The starting design is a 69-residue minibinder that lays its first helix across the strands and loops of a bacterial YdhG-like domain-containing protein.

Target sequence: MIDEKVDQLLQELQITNPERYELVQAARNAIYSVVPNATERVMYGGFMFSGDAQFCGVFAYREHVSVEFGRGCDLPDPRGVLEGSGKLRRHIRLVSIADITGKFLEQYVDAAYRNSKLT

Starting binder: MIVNGYRVKEVVKAKDEDDAMDKALDFVEEKGGYEVLKVKLPQFPGYFVLLAENEKIGEAYIFPVRENQ

Here is the predicted structure of the unmutated complex.
């Protein structure tokens, strides 16, 4: 299920930052390939994804897109791609579509989704 | 200080957009009922999280995007 505000935010992003728009779409497609039944809504100016609980978010900035994991501190990071200095949150920084595979986004989304189900 | 109708209670510096969002989400998720707003504040170059409130929507968190005009 996709919130109507999701389509609105995508349309606004397509106009204001087309390169980030394309990267957001690729990241969203990668997330849905791992969790086809995810619900998605706009929160905090980004795209938040939930199964039973939230497991990640996609945030577009001027020159990059970040996929944020609310409990990224609990995720194994075997590829060394998680960033963030906070207590709980980590993110994967994407600057191009190639980063989706090059930083193993789907592997981390799968881990975050499985982790969200442990509580 | 008033920004976009919100009374600023605290200014927290951040090093980039991801850091600012992380700090803002910590406050919003802990307290609930808050919003994240982006505001240009020329007197604060860089990235900030502002803890702010108004009478209509309670407390809100505001952070500027780094801007040079």
């Amino acid at each position: 299920m996709i919130d109507e505000k999701v389509d609105q935010l995508l349309q606004e992003l397509q106009i204001t930052n087309p390169e980030r728009y394309e990267l957001v779409q690729a990241a969203r497609n990668a997330i849905y390939s791992v969790v086809p039944n995810a619900t998605e809504r706009v929160m905090y100016g980004g795209f938040m994804f939930s199964g039973d609980a939230q497991f990640c978010g996609v945030f577009a900035y001027r020159e990059h897109v970040s996929v944020e994991f609310g409990r990224g501190c609990d995720l194994p990071d075997p590829r060394g791609v998680l960033e963030g200095s906070g207590k709980l949150r980590r993110h994967i920084r994407l600057v191009s579509i190639a980063d989706i595979t090059g930083k193993f986004l789907e592997q981390y989304v799968d881990a975050a989704y499985r982790n969200s189900k442990l509580t | 200080m008033i920004v976009n109708g919100y009374r600023v209670k605290e200014v927290v510096k951040a090093k980039d957009e991801d850091d600012a969002m992380d700090k803002a989400l910590d406050f919003v998720e802990e307290k609930g009922g808050y919003e994240v707003l982006k505001v240009k504040l020329p007197q604060f170059p860089g990235y900030f999280v502002l803890l702010a409130e108004n009478e209509k929507i309670g407390e809100a968190y505001i952070f500027p995007v780094r801007e040079n005009q």

Every structure and outcome described here is computed, and none has been measured.

At one end of the helix, binder D18 hydrogen-bonds to target H64, S66 and H91 and forms a salt bridge with R93. Nearby, binder E17 rests against target Y61, and binder M21 against target F59. Binder D22, D26 and E29 all pair with target R89, while binder L25 and V28, together with V36 from strand 2, meet target Y44. Each design below is made from the current lead, the best so far, which at first is this starting design.

## Design 1: two tyrosines

D18→Y + L25→Y is predicted to destabilize the complex severely. No reliable pose emerges, so only the old contacts offer clues. Tyrosine lacks the charge and compact shape with which D18 engages target H64, S66, H91 and R93, and it may also fit poorly where L25 meets target Y44 and R89.

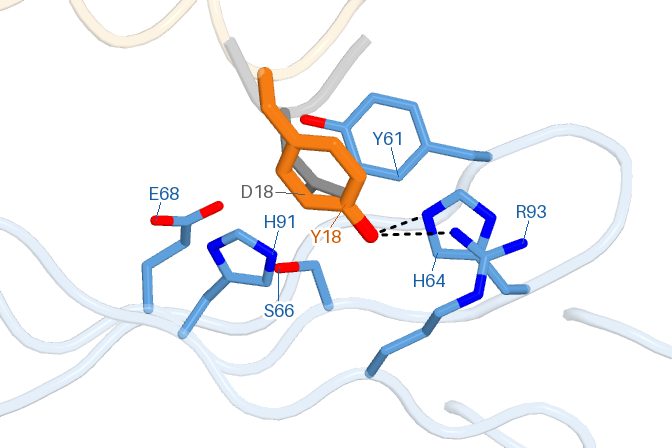
D18→Y near target H64, S66, H91 and R93, with the old side chain gray, the new one orange and target residues blue. These views use one predicted model apiece and draw its polar contacts as dashes; some don't hold up in repeat predictions, and the text doesn't count them.

## Design 2: an acid removed, another lengthened

E17→A + D26→E is expected to leave affinity about the same, and is not kept. Alanine still lies against target Y61, suggesting that this contact needs no charge. Binder E26 only grazes the target loop from G86 to R89, and the salt bridges from binder positions 22 and 26 to that arginine disappear at little apparent cost.

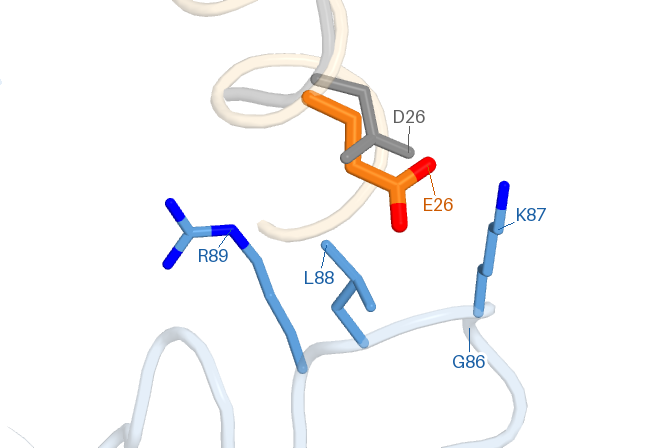
D26→E beside target G86, K87, L88 and R89.

## Design 3: exchanging acids

With D19→E + E29→D, predicted stability is essentially unchanged, and the starting design remains the current lead. Binder position 19, previously free of steady contacts, now brushes target S85. The shorter D29 still pairs with target R89, although binder D22 lets go of it. The acids around this arginine seem partly redundant.

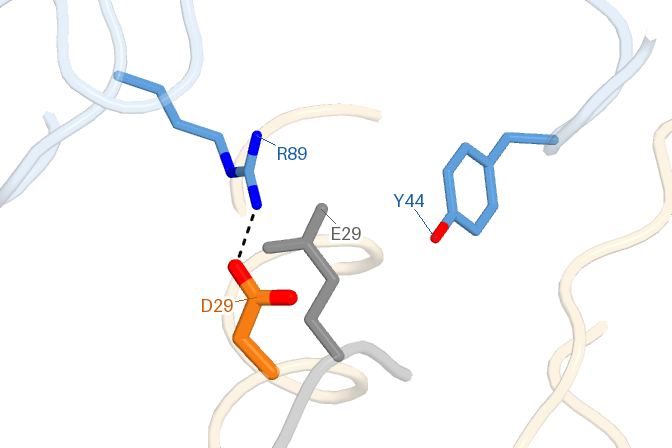
E29→D with target Y44 and R89.

## Design 4: the middle of the helix

M21→I + L25→E underperforms badly in silico, and the binder cannot be placed with confidence. Branched isoleucine may not reach target F59 as flexible methionine does. Glutamate puts a charge where leucine lay against target Y44, not far from the target's acidic E68. Either change could be responsible.

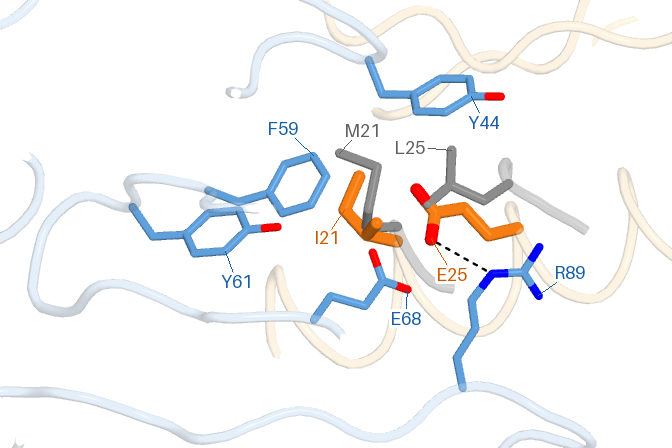
M21→I + L25→E among target Y44, F59, Y61, E68 and R89.

## Design 5: a phenyl ring and a loop threonine

L25→F + I57→T is expected to enhance affinity greatly, and becomes the current lead. Like leucine, F25 lies against target Y44 and R89, but its ring may better match their flat aromatic and guanidinium groups. Binder M21 now also touches R89, and binder D22 hydrogen-bonds to the backbone of target S85, while binder D26 and E29 lose their salt bridges. Loop position 57 has no lasting target contact before or after, so F25 is the likelier cause, though its effect is not isolated.

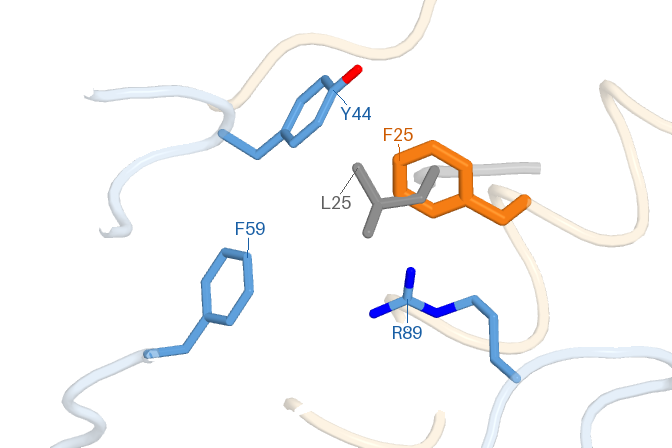
L25→F with target Y44, F59 and R89.

## Design 6: nonpolar groups at the rim

E30→F + N68→L underperforms the current lead in silico. On the helix, F30 finds new contacts with target K87 and L88. In the binder's tail, L68 settles against target L13, A60 and Y61, where asparagine only skimmed R62 and E63. However, binder M21 parts from target R89 and binder F48 from target Y61, so packing at the rim may come at the expense of existing contacts.

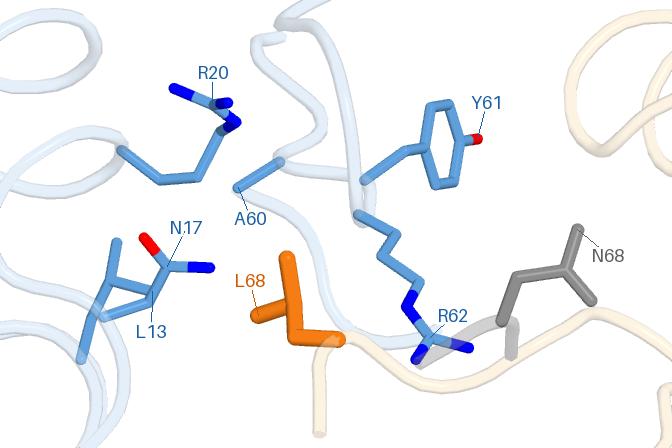
N68→L near target L13, A60, Y61 and R62, with the old binder laid onto the new pose.

## Design 7: an amide and a strand leucine

F25→Q + P64→L is predicted to stabilize the complex, and both changes pass into the current lead. Glutamine keeps the packing against target Y44 and R89 and adds a hydrogen bond to target E68, which a phenyl ring cannot offer. The pose shifts, bringing binder M21 off target R89 and onto Y44 and Y61. The new bond is a plausible source of the gain, but replacing proline in strand 4 could act through the fold, even without a steady target contact.

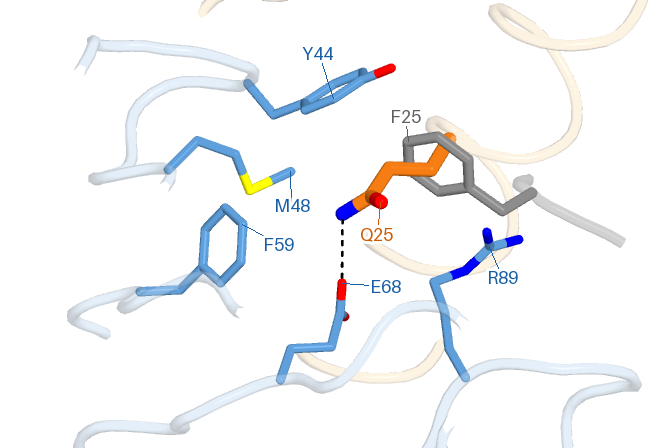
F25→Q among target Y44, F59, E68 and R89.

## Design 8: enlarging two valines

A large reduction in affinity is expected from V28→F + V36→L. Both larger side chains still touch target Y44, but binder M21 loses target Y61, even as binder D18 gains a salt bridge to target R93. Extra bulk around Y44 may push the helix out of its seat.

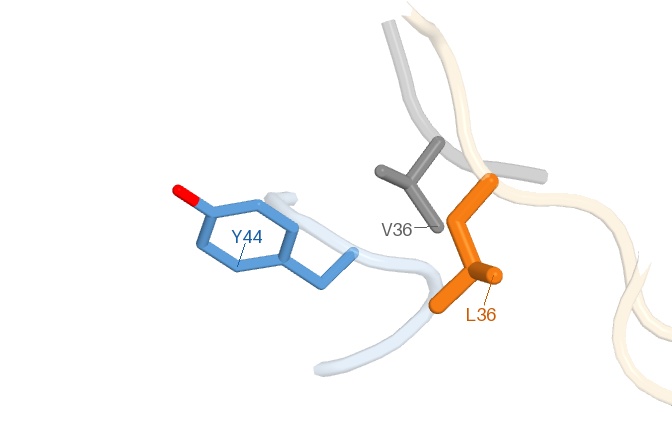
V36→L beside target Y44.

## Design 9: leucine with a strand tyrosine

Q25→L + F48→Y is predicted to destabilize the complex strongly. Leucine preserves the packing on target Y44 and R89 but cannot hydrogen-bond to E68, and binder D22 loses its bonds to R89. On strand 3, Y48 meets target Y61 as phenylalanine did. The missing amide is a reasonable suspect, though the added hydroxyl may contribute.

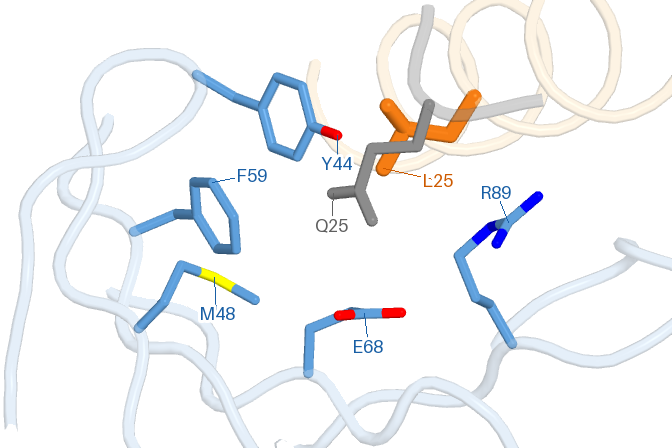
Q25→L among target Y44, F59, E68 and R89.

## Design 10: leucine with a loop aspartate

In silico, Q25→L + Q43→D underperforms by a wide margin. Binder position 43 makes no steady target contact in either form. The bond to target E68 is again missing, as are the contacts of binder M21, V28 and K38 with target Y61, Y44 and A60, respectively. A second setback involving leucine strengthens the case for glutamine.

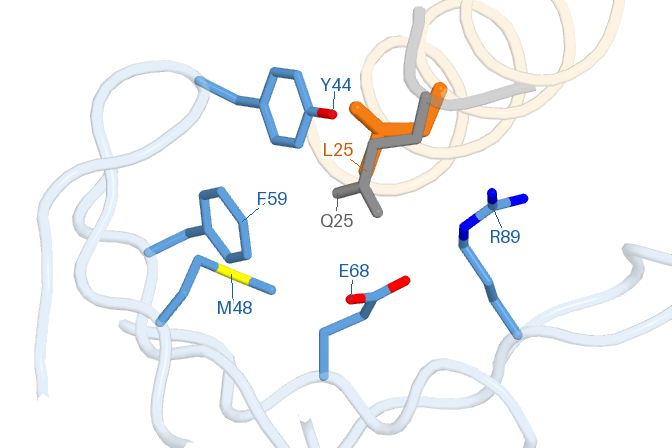
Q25→L with target Y44, M48, E68 and R89.

## Design 11: a phenol and a tail serine

Q25→Y + E67→S is expected to reduce affinity sharply. Y25 keeps target R89 but loses both Y44 and E68, while S67 only grazes target R62, against which glutamate rested. Since phenylalanine is accommodated at position 25 in design 5, any difficulty there may stem from tyrosine's hydroxyl or the shifted pose more than from the ring itself.

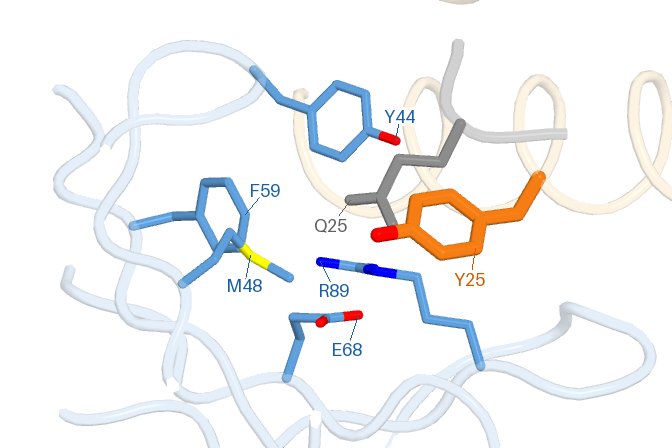
Q25→Y among target Y44, F59, E68 and R89.

## Design 12: nonpolar groups early in the helix

E17→L + D18→M greatly underperforms in silico and yields no dependable pose. Leucine could in principle lie against target Y61, as glutamate and alanine do. Methionine is a poor substitute for a carboxylate bonded to target H64 and S66, which makes position 18 the more probable cause.

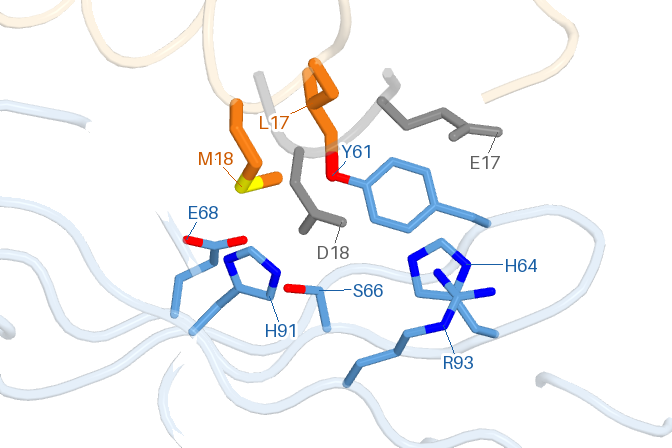
E17→L + D18→M near target Y61, H64, S66 and H91.

## Design 13: a charge reversal on the helix

Marked destabilization is predicted for E29→R + F48→Y. The salt bridge from binder position 29 to target R89 gives way to packing on L88, perhaps because the two arginines repel. Binder Q25 also loses target Y44. Binder Y48 keeps its contact with target Y61, but it features in design 9 too and may share the blame.

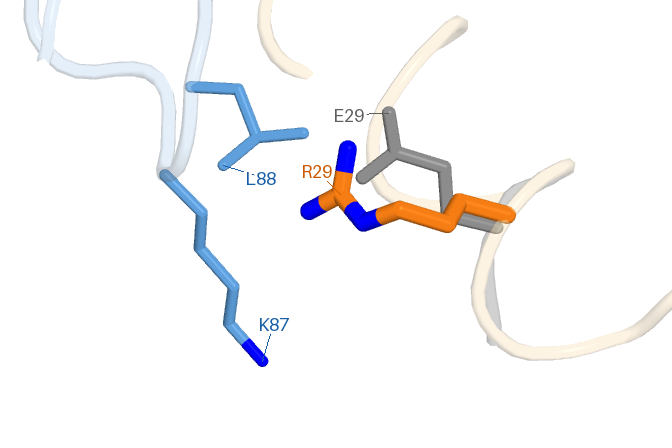
E29→R beside target K87 and L88, with the old binder laid onto the new pose.

## Design 14: branched side chains

D18→T + V36→I is expected to reduce affinity substantially. Threonine retains the hydrogen bond to target H64 and the packing on H91, but not the bond to S66. Binder I36 stays on target Y44 while binder V28 loses it. One hydroxyl may be unable to replace a carboxylate, and isoleucine may crowd its neighbour.

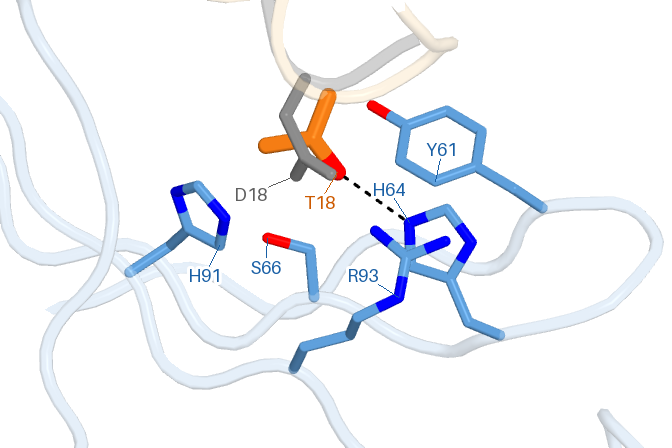
D18→T with target H64, S66 and H91.

## Design 15: a longer acid and a valine

D18→E + E29→V is predicted to destabilize the complex severely, leaving the pose uncertain. Glutamate keeps the charge at position 18 but may overreach target H64 and S66. Valine cannot maintain the salt bridge to target R89, so the two effects cannot be separated.

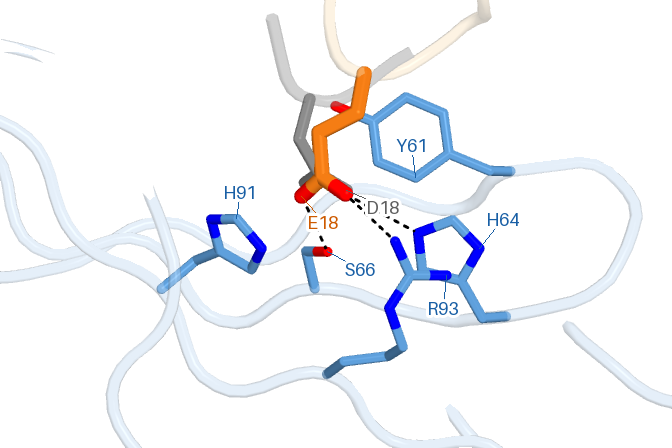
D18→E near target H64, S66, H91 and R93.

## Design 16: a charge reversal on a strand

V28→L + K38→E heavily underperforms in silico. L28 still meets target Y44, but E38 has no lasting contact, whereas lysine hydrogen-bonds to the backbone of target G45 and A60. Lysine can donate hydrogen bonds to backbone carbonyls and a carboxylate cannot, which may explain much of the loss.

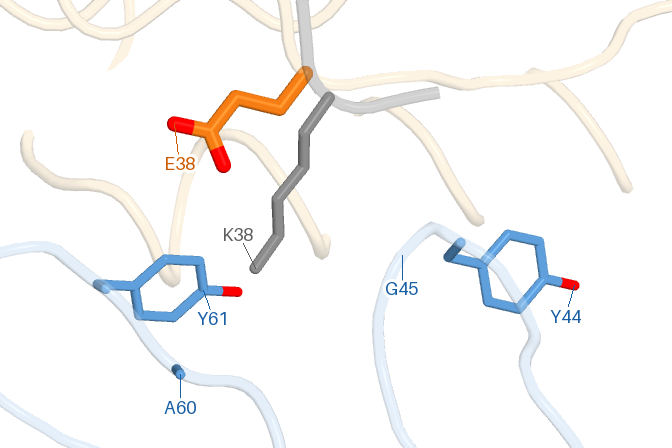
K38→E near target Y44, G45, A60 and Y61.

## Design 17: isoleucine and a terminal histidine

Affinity is expected to fall steeply with D18→I + Q69→H. Isoleucine lies against target Y61 and H91 but offers no hydrogen bonds to H64 or S66. The binder's last residue gives up only a glancing contact with target R62, so the polar bonds at position 18 are probably the greater loss.

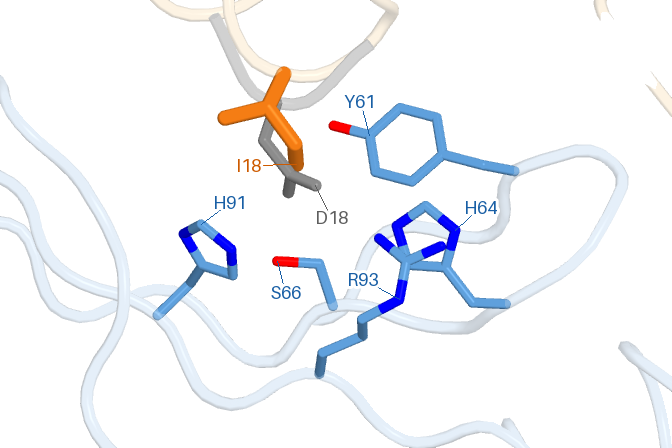
D18→I among target Y61, H64, S66 and H91.

## Design 18: an acid and a strand serine

Q25→E + V36→S is predicted to destabilize the complex greatly, and no trustworthy pose results. Glutamate has nearly the shape of glutamine, but would face target E68 with a like charge in place of a hydrogen-bond donor. Serine would also offer target Y44 less nonpolar surface than valine.

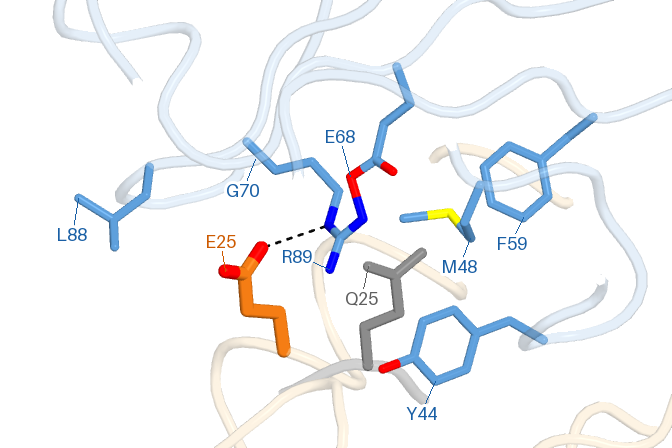
Q25→E among target Y44, F59, E68 and R89.

## What the target wants

The best design overall is design 7, which carries L25→Q + I57→T + P64→L relative to the start and far outperforms it in silico.

Final binder: MIVNGYRVKEVVKAKDEDDAMDKAQDFVEEKGGYEVLKVKLPQFPGYFVLLAENEKTGEAYIFLVRENQ

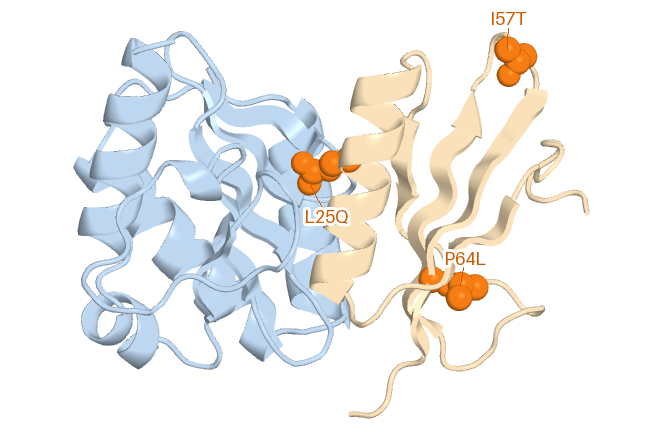
The final complex, with the target pale blue, the binder pale orange and side chains that differ from the start as orange spheres.

The predictions favor a helix with two closely fitted polar residues. Binder position 18 calls for aspartate, bonded to target H64 and S66; every design replacing it fares far worse, though always with a second change. At position 25 they favor glutamine, which packs against target Y44 and R89 while bonding to E68, with phenylalanine the next choice.

Around these, the favored binder keeps flexible M21 against target Y44, F59 and Y61, small valines at 28 and 36 beside target Y44, and F48 on target Y61. Binder K38 donates hydrogen bonds to the target backbone, and acids at 22, 26 and 29 surround target R89, with some latitude in length at the latter two.

The predictions argue against an acid or tyrosine at binder position 25, added bulk at 28 and 36, and charge reversal at 29 or 38. They also give no support to adding nonpolar contacts at the rim when existing packing is lost in exchange.